# Mutating a minibinder against an actinomycete carboxyltransferase domain protein

The target was a carboxyltransferase domain-containing protein from Actinomycetes, and the sequence used may represent just one of its domains. The binder was a 65-residue miniprotein. All structures and binding effects described here were computed, and none was measured.

Target sequence: MTDRAFAVVRAGALTTVQDEGRPGHAHLGVPRSGALDRPAAALVNRLVGNSPGAAVLETTLNGCAMRPRCAVTVAVGGAPCPVTVDGRAVAWGAPVRVPAGALLDVGPAVSGVRGYVALGGGVAVEPVLGSRSTDLLSGLGPPPLTEGAVLPLGVAPDVHARVDTIPQPGPPAS

Starting binder sequence: DYYNVFSVDSPKITSLEEAKELAKKYGAKMLPLDLGSIYIYAFAYIDDDGNEYEVEVIIDKDKLN

Structure prediction before any mutation:
Amino acid sequence: MTDRAFAVVRAGALTTVQDEGRPGHAHLGVPRSGALDRPAAALVNRLVGNSPGAAVLETTLNGCAMRPRCAVTVAVGGAPCPVTVDGRAVAWGAPVRVPAGALLDVGPAVSGVRGYVALGGGVAVEPVLGSRSTDLLSGLGPPPLTEGAVLPLGVAPDVHARVDTIPQPGPPAS
Amino acid sequence: DYYNVFSVDSPKITSLEEAKELAKKYGAKMLPLDLGSIYIYAFAYIDDDGNEYEVEVIIDKDKLN
């Protein structure tokens, strides 16, 4: 029942867990962190039925790849990039169902820098000071993803409330 | 020429040199991170009004030549 997780296959140049960050701790040397493009992070969360502040993956330039250990709905947004599941092209910017054990491959950005991957339930690492975000400056939160890491997912959202058509703006100019 | 400067809820910053001047102004230490195909300079500061900012300069090493 609690086997909701994914295994990292390719970490990319820098892939981190990000939510809305941890404001109010700069006096301790702890910056806010959080997703750099917060509207893009919120949108991919909405596409999979998560709350807009659920933790997502933030990629840098060259994507990432992973195998969910459970069937999961995912959405890829932010910088446009090719997305495949077991080698078959799937939609960028729309919800996609990924079977357990399938390889989700988020390819290199065609333009821009940061990609976002939301997974149903959110990345359920333990919060630190109220946030699941990786903070490279202070070292708080989970480390950047590495090959072979296994990260937990939260409770699957109610897919019956999924919107059939979700407008998604084009990628921002970089 | 091949870098992106990002800041959370901050003044617009468009170059590595602007980021360095801002870090110097607020006494912030820039953290250099070498992450293989990219290089990141990052820092955080609190402005005069108490607002928190985080600045990242991301350099694609393959585009520096």

The site on the target consisted mostly of loops. These supplied hydrophobic side chains (L14, L36, L61, V113, L136, L137), interspersed with charged ones (R32, D37, D135). Helices contributed A26, R38 and P39, and strands contributed T60 and R114.

The starting binder, which could not be placed on the target with confidence, served as the first running best. Each design was made by mutating the running best and was then compared with it. All mutations were in the binder.

## Design 1: D9G/L31K

D9G/L31K scored about level with the running best. It removed a negative charge from a loop and replaced a hydrophobic side chain on strand 2 with a positive one. Neither version had a reliable binding pose, so the tie said little about either position. The mutations were not kept.

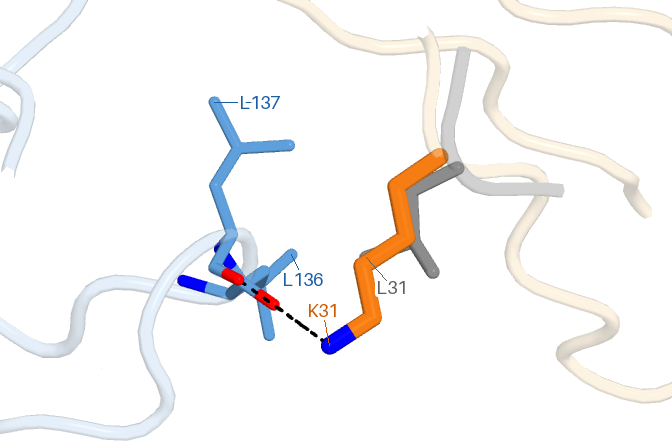
L31K is shown beside target L136 and L137, with the old side chain in gray, the new one in orange and target residues in blue. In every panel, a dashed line is a polar contact in that particular model; the discussion ignores those that don't recur across predictions.

## Design 2: A44D

A44D was predicted to destabilize the complex and was discarded. Aspartate favors β-strands poorly and is costly to bury, either of which might have mattered on strand 3. With the pose still uncertain, no particular contact could be blamed.

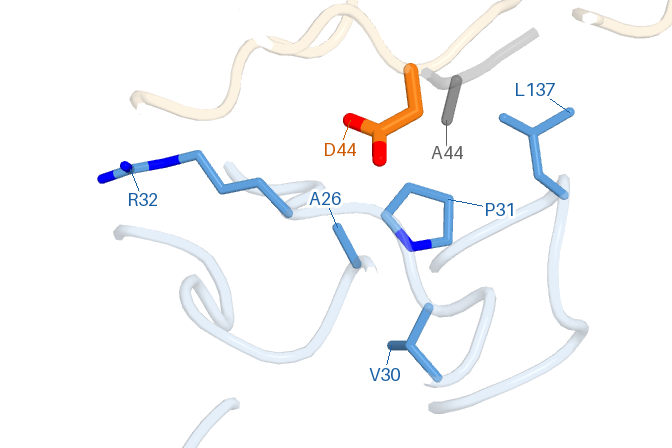
A44D is shown with target A26, V30, P31, R32 and L137.

## Design 3: V8Y

V8Y made no appreciable difference to predicted binding. Tyrosine gave this loop position a larger, aromatic surface, but the binder still lacked a well-defined placement. The starting sequence remained the running best.

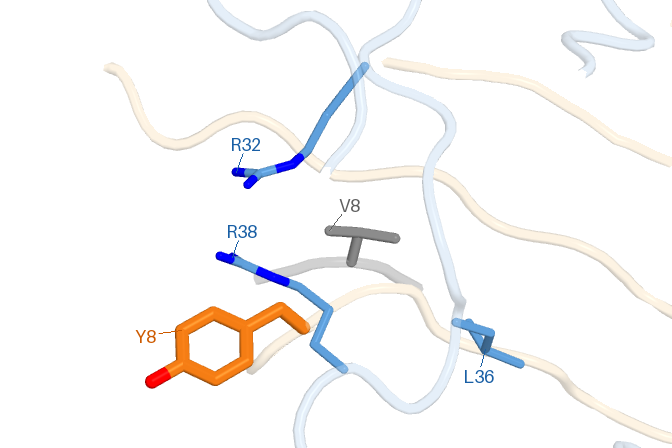
V8Y is shown with target R32, L36 and R38.

## Design 4: L33M/E54A

The L33M/E54A design scored below the running best and was dropped. A flexible methionine replaced a branched leucine on strand 2, while strand 4 lost a carboxylate. There were no dependable contacts to explain the decline, and it could not be assigned to one mutation.

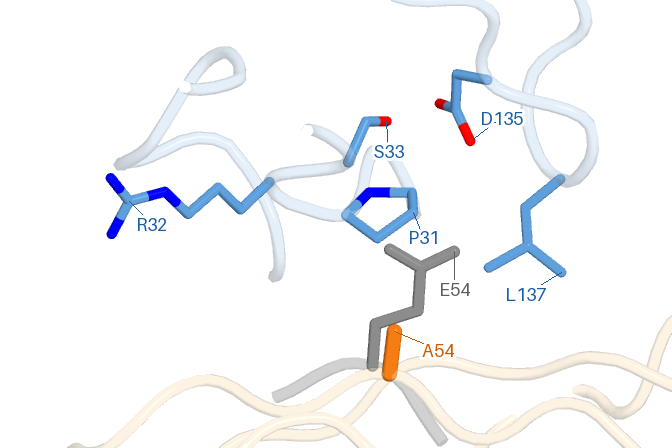
E54A is shown with target P31, R32, S33, D135 and L137.

## Design 5: F43W

F43W was predicted to weaken binding and was rejected. The larger indole ring may have been hard to accommodate on strand 3, although this was only a conjecture while the binder's placement remained unresolved.

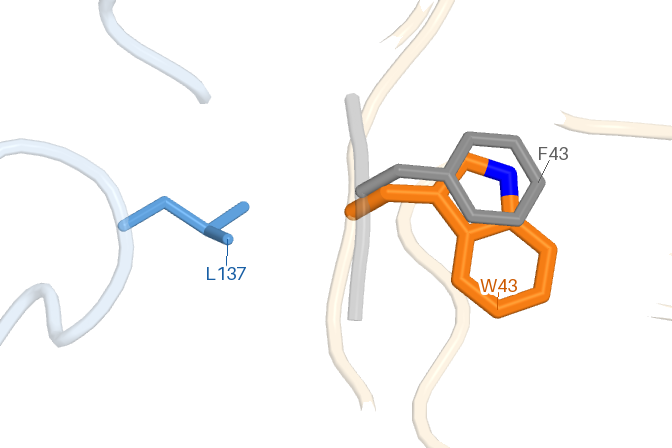
F43W is shown next to target L137.

## Design 6: N4G

With N4G, the predicted stability of the complex was essentially unchanged. Glycine removed a polar side chain from strand 1 and allowed more backbone freedom, but no convincing pose emerged. The mutation was not retained.

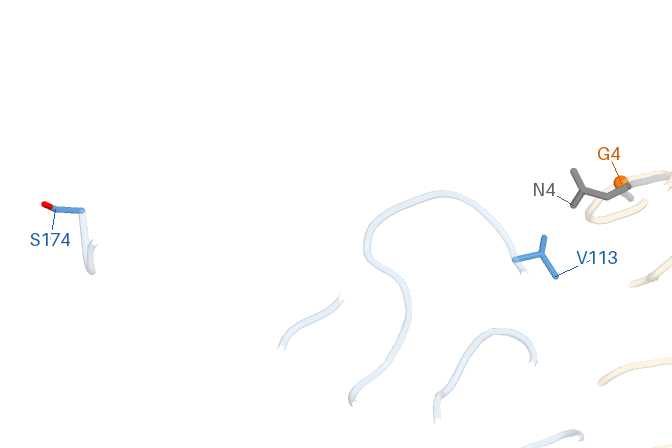
N4G is shown with target V113 and S174.

## Design 7: S37E

S37E scored on a par with the running best. Replacing a small loop hydroxyl with a longer, negatively charged side chain left the binding mode as uncertain as before, and serine stayed.

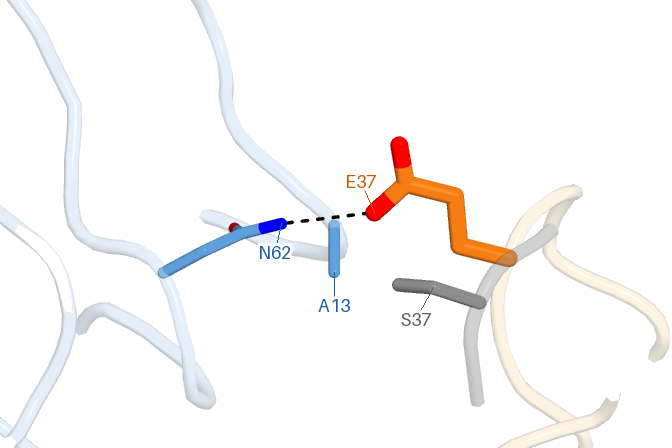
S37E is shown with target A13 and N62.

## Design 8: N4Q/E56K

N4Q/E56K also left predicted binding about the same and was not kept. This time the model did offer contacts to examine. Binder Q4 made no persistent contact with the target, while K56, on strand 4, lay close to target R114. Bringing positive charges together is usually unfavorable, which may have limited any benefit from the new placement.

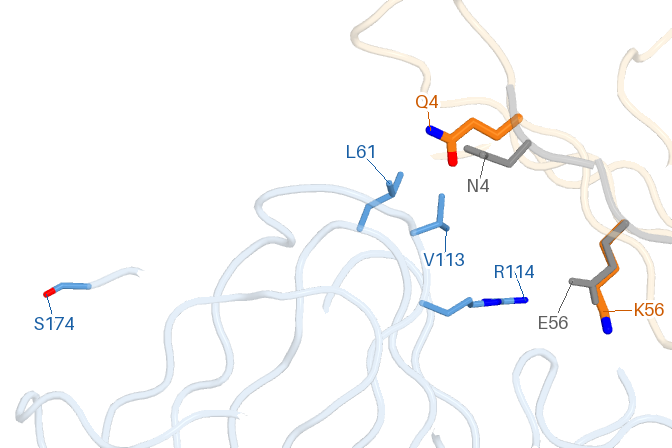
E56K and N4Q are shown with target L61, V113, R114 and S174.

## Design 9: V8Y/E56H

V8Y/E56H was predicted to stabilize the complex and became the running best. Where its parent had no reliable pose, this design made defined contacts. The backbone of binder Y8 hydrogen-bonded to that of target L36, and its side chain rested against target R38 and P39. Binder H56 also packed against L36 and formed a hydrogen bond with target R114.

An aromatic ring suits both a proline ring and the long side chain of arginine. Histidine, usually neutral, can accept a hydrogen bond from arginine without the repulsion expected of lysine. V8Y alone had made no difference in design 3, so the gain probably came from H56 or from the two residues together. E56H was never tested alone.

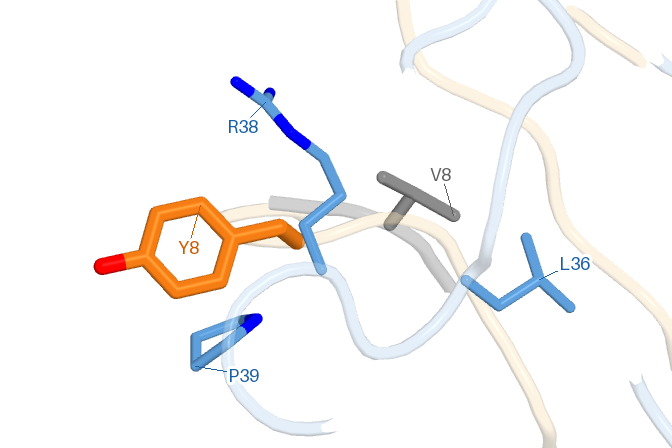
V8Y is shown with target L36, R38 and P39, with the old binder superimposed on the new pose.

## Design 10: Y3K/F6Y

Predicted binding changed little with Y3K/F6Y, and neither mutation was adopted. On strand 1, binder Y3 had packed against target L61 and V113, whereas K3 made no lasting contact. F6 had only grazed target L36, and Y6 lost even that. The tie suggested that these contacts contributed modestly, although offsetting effects could not be excluded.

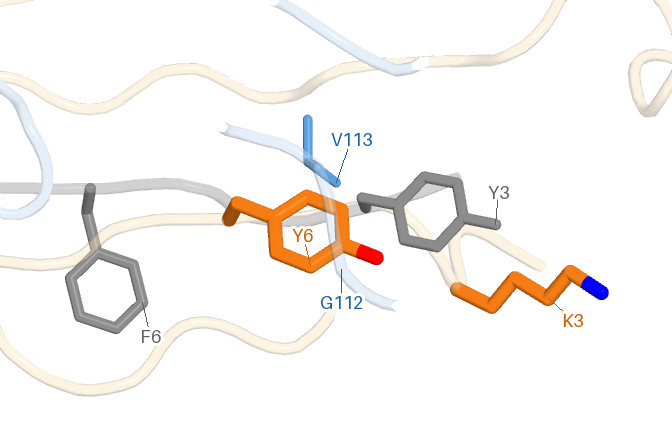
Y3K and F6Y are shown with target G112 and V113, with the old binder superimposed on the new pose.

## Design 11: L33F

L33F scored above the running best and was carried forward. On strand 2, leucine had packed against target L136. Phenylalanine preserved that contact and also reached target L137. Since this was a single mutation, the gain belonged to it, and the likely reason was that the broader ring covered more of the hydrophobic surface of these adjacent leucines.

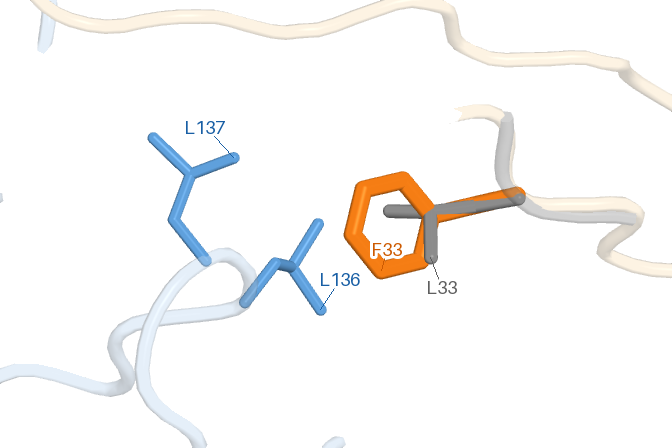
L33F is shown with target L136 and L137.

## Design 12: N4I/L35F

N4I/L35F was predicted to stabilize the complex greatly, and both mutations entered the running best. Binder N4 had made no consistent contact, and I4 only brushed target S174. In the loop after strand 2, L35 had packed against target L14, while F35 spanned L14 and L136. Elsewhere, binder E52 lost its packing against target P23 and gained a hydrogen bond to the backbone of target R32.

The contacts pointed to F35 as the more plausible contributor, since it extended the hydrophobic packing beside F33. However, isoleucine favors β-strands and might have steadied strand 1. Neither mutation was tested alone, so the credit remained shared.

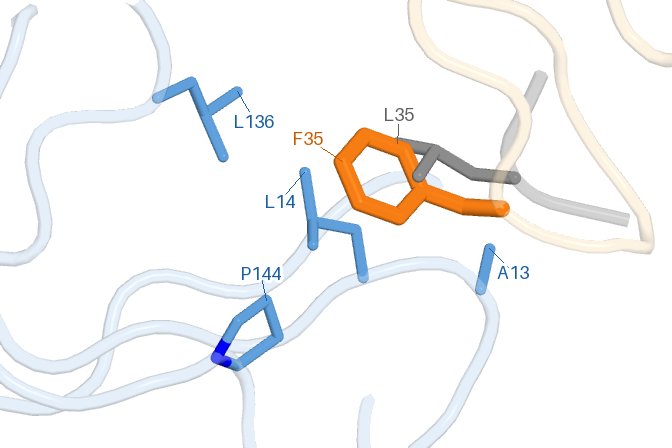
L35F is shown with target A13, L14, L136 and P144.

## Design 13: Y3M

Y3M scored about the same as the running best and was not kept. Methionine packed against target L61 and V113 as tyrosine had, suggesting that this contact did not require a ring. The hydrogen bond from binder E52 to the target R32 backbone disappeared without an evident penalty, so it was unlikely to explain much of the gain in design 12.

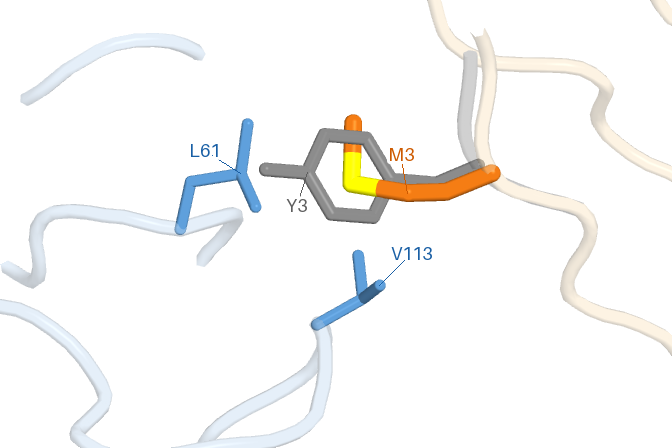
Y3M is shown with target L61 and V113.

## Design 14: Y8Q/F43E

Y8Q/F43E was predicted to destabilize the complex severely and was rejected. Binder Q8 lost the backbone hydrogen bond to target L36 and the packing against R38 and P39, retaining only marginal contact with L36 and R38. Position 43 only skimmed target L137, whether it held phenylalanine or glutamate. The hydrogen bond between binder E52 and target R32 was also lost.

Glutamine has the same backbone groups as tyrosine, so the ring may have helped to hold the loop in position for hydrogen bonding. F43E could also have disturbed the binder's fold by putting a charge at a hydrophobic strand position. The paired mutations did not distinguish these explanations.

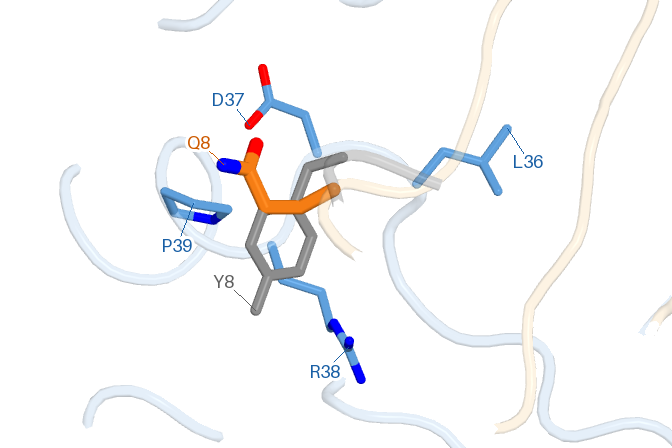
Y8Q is shown with target L36, D37, R38 and P39.

## Design 15: F6M

F6M was neutral in its predicted effect, and phenylalanine was retained. Both side chains made only glancing contact with target L36. Together with design 10, this suggested that binder position 6 was peripheral to the interface.

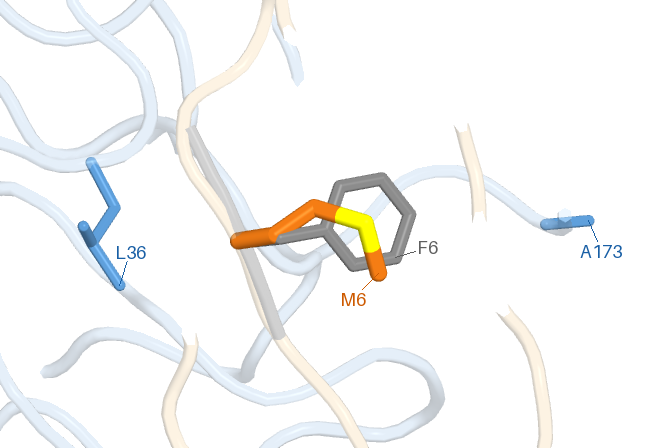
F6M is shown with target L36 and A173.

## Design 16: Y8W

The Y8W design scored roughly level with the running best and did not replace it. Tryptophan reproduced the backbone hydrogen bond to target L36 and the packing against R38 and P39. Either aromatic side chain appeared to serve, with no evident advantage from the larger ring system.

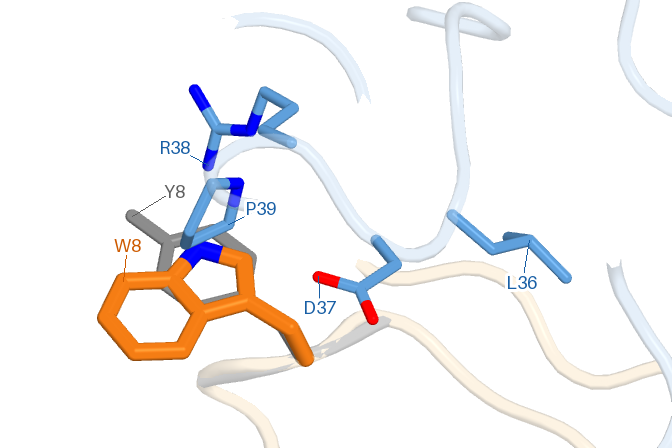
Y8W is shown with target L36, D37, R38 and P39.

## The final design and what the target favors

The best design overall was design 12, which carried N4I/V8Y/L33F/L35F/E56H relative to the start. It scored far above the starting binder, and its interface was predicted with confidence.

Final binder sequence: DYYIVFSYDSPKITSLEEAKELAKKYGAKMLPFDFGSIYIYAFAYIDDDGNEYEVHVIIDKDKLN

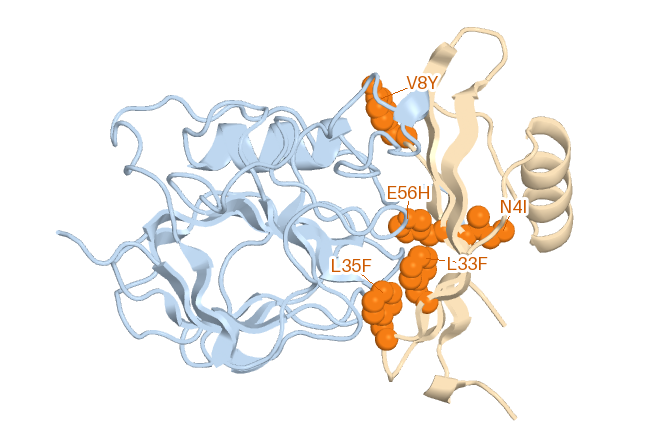
The whole final complex is shown with the target in pale blue, the binder in pale orange and the side chains that differ from the start as orange spheres.

The predictions favored broad hydrophobic coverage of target L14, L136 and L137, supplied by phenylalanines at binder positions 33 and 35 with L31 alongside. The evidence was most direct for F33. Around target L36, they favored an aromatic residue at binder position 8, lying against target R38 and P39, combined with histidine at position 56, hydrogen-bonded to target R114.

Other modelled contacts completed the interface, although their individual contributions were not established. Binder D9 formed a salt bridge with target R38, and binder E52 hydrogen-bonded to the backbones of target G24 and R32. Binder V5 packed against target L36 and V113, while binder I38, A44 and I46 met target A13, P31 and A26, respectively. Binder E54 packed against target L36 and L137 despite lying near the like charge of D135. Positions 3 and 6 tolerated every substitution tried.

The predictions argued against aspartate at binder position 44, tryptophan at 43 and the L33M/E54A pair, all tested before a pose was established, and most strongly against Y8Q/F43E. Lysine facing target R114 brought no gain. Overall, they favored aromatic side chains over the target's leucine patch and its R38–P39 surface, with an uncharged hydrogen-bonding partner beside R114.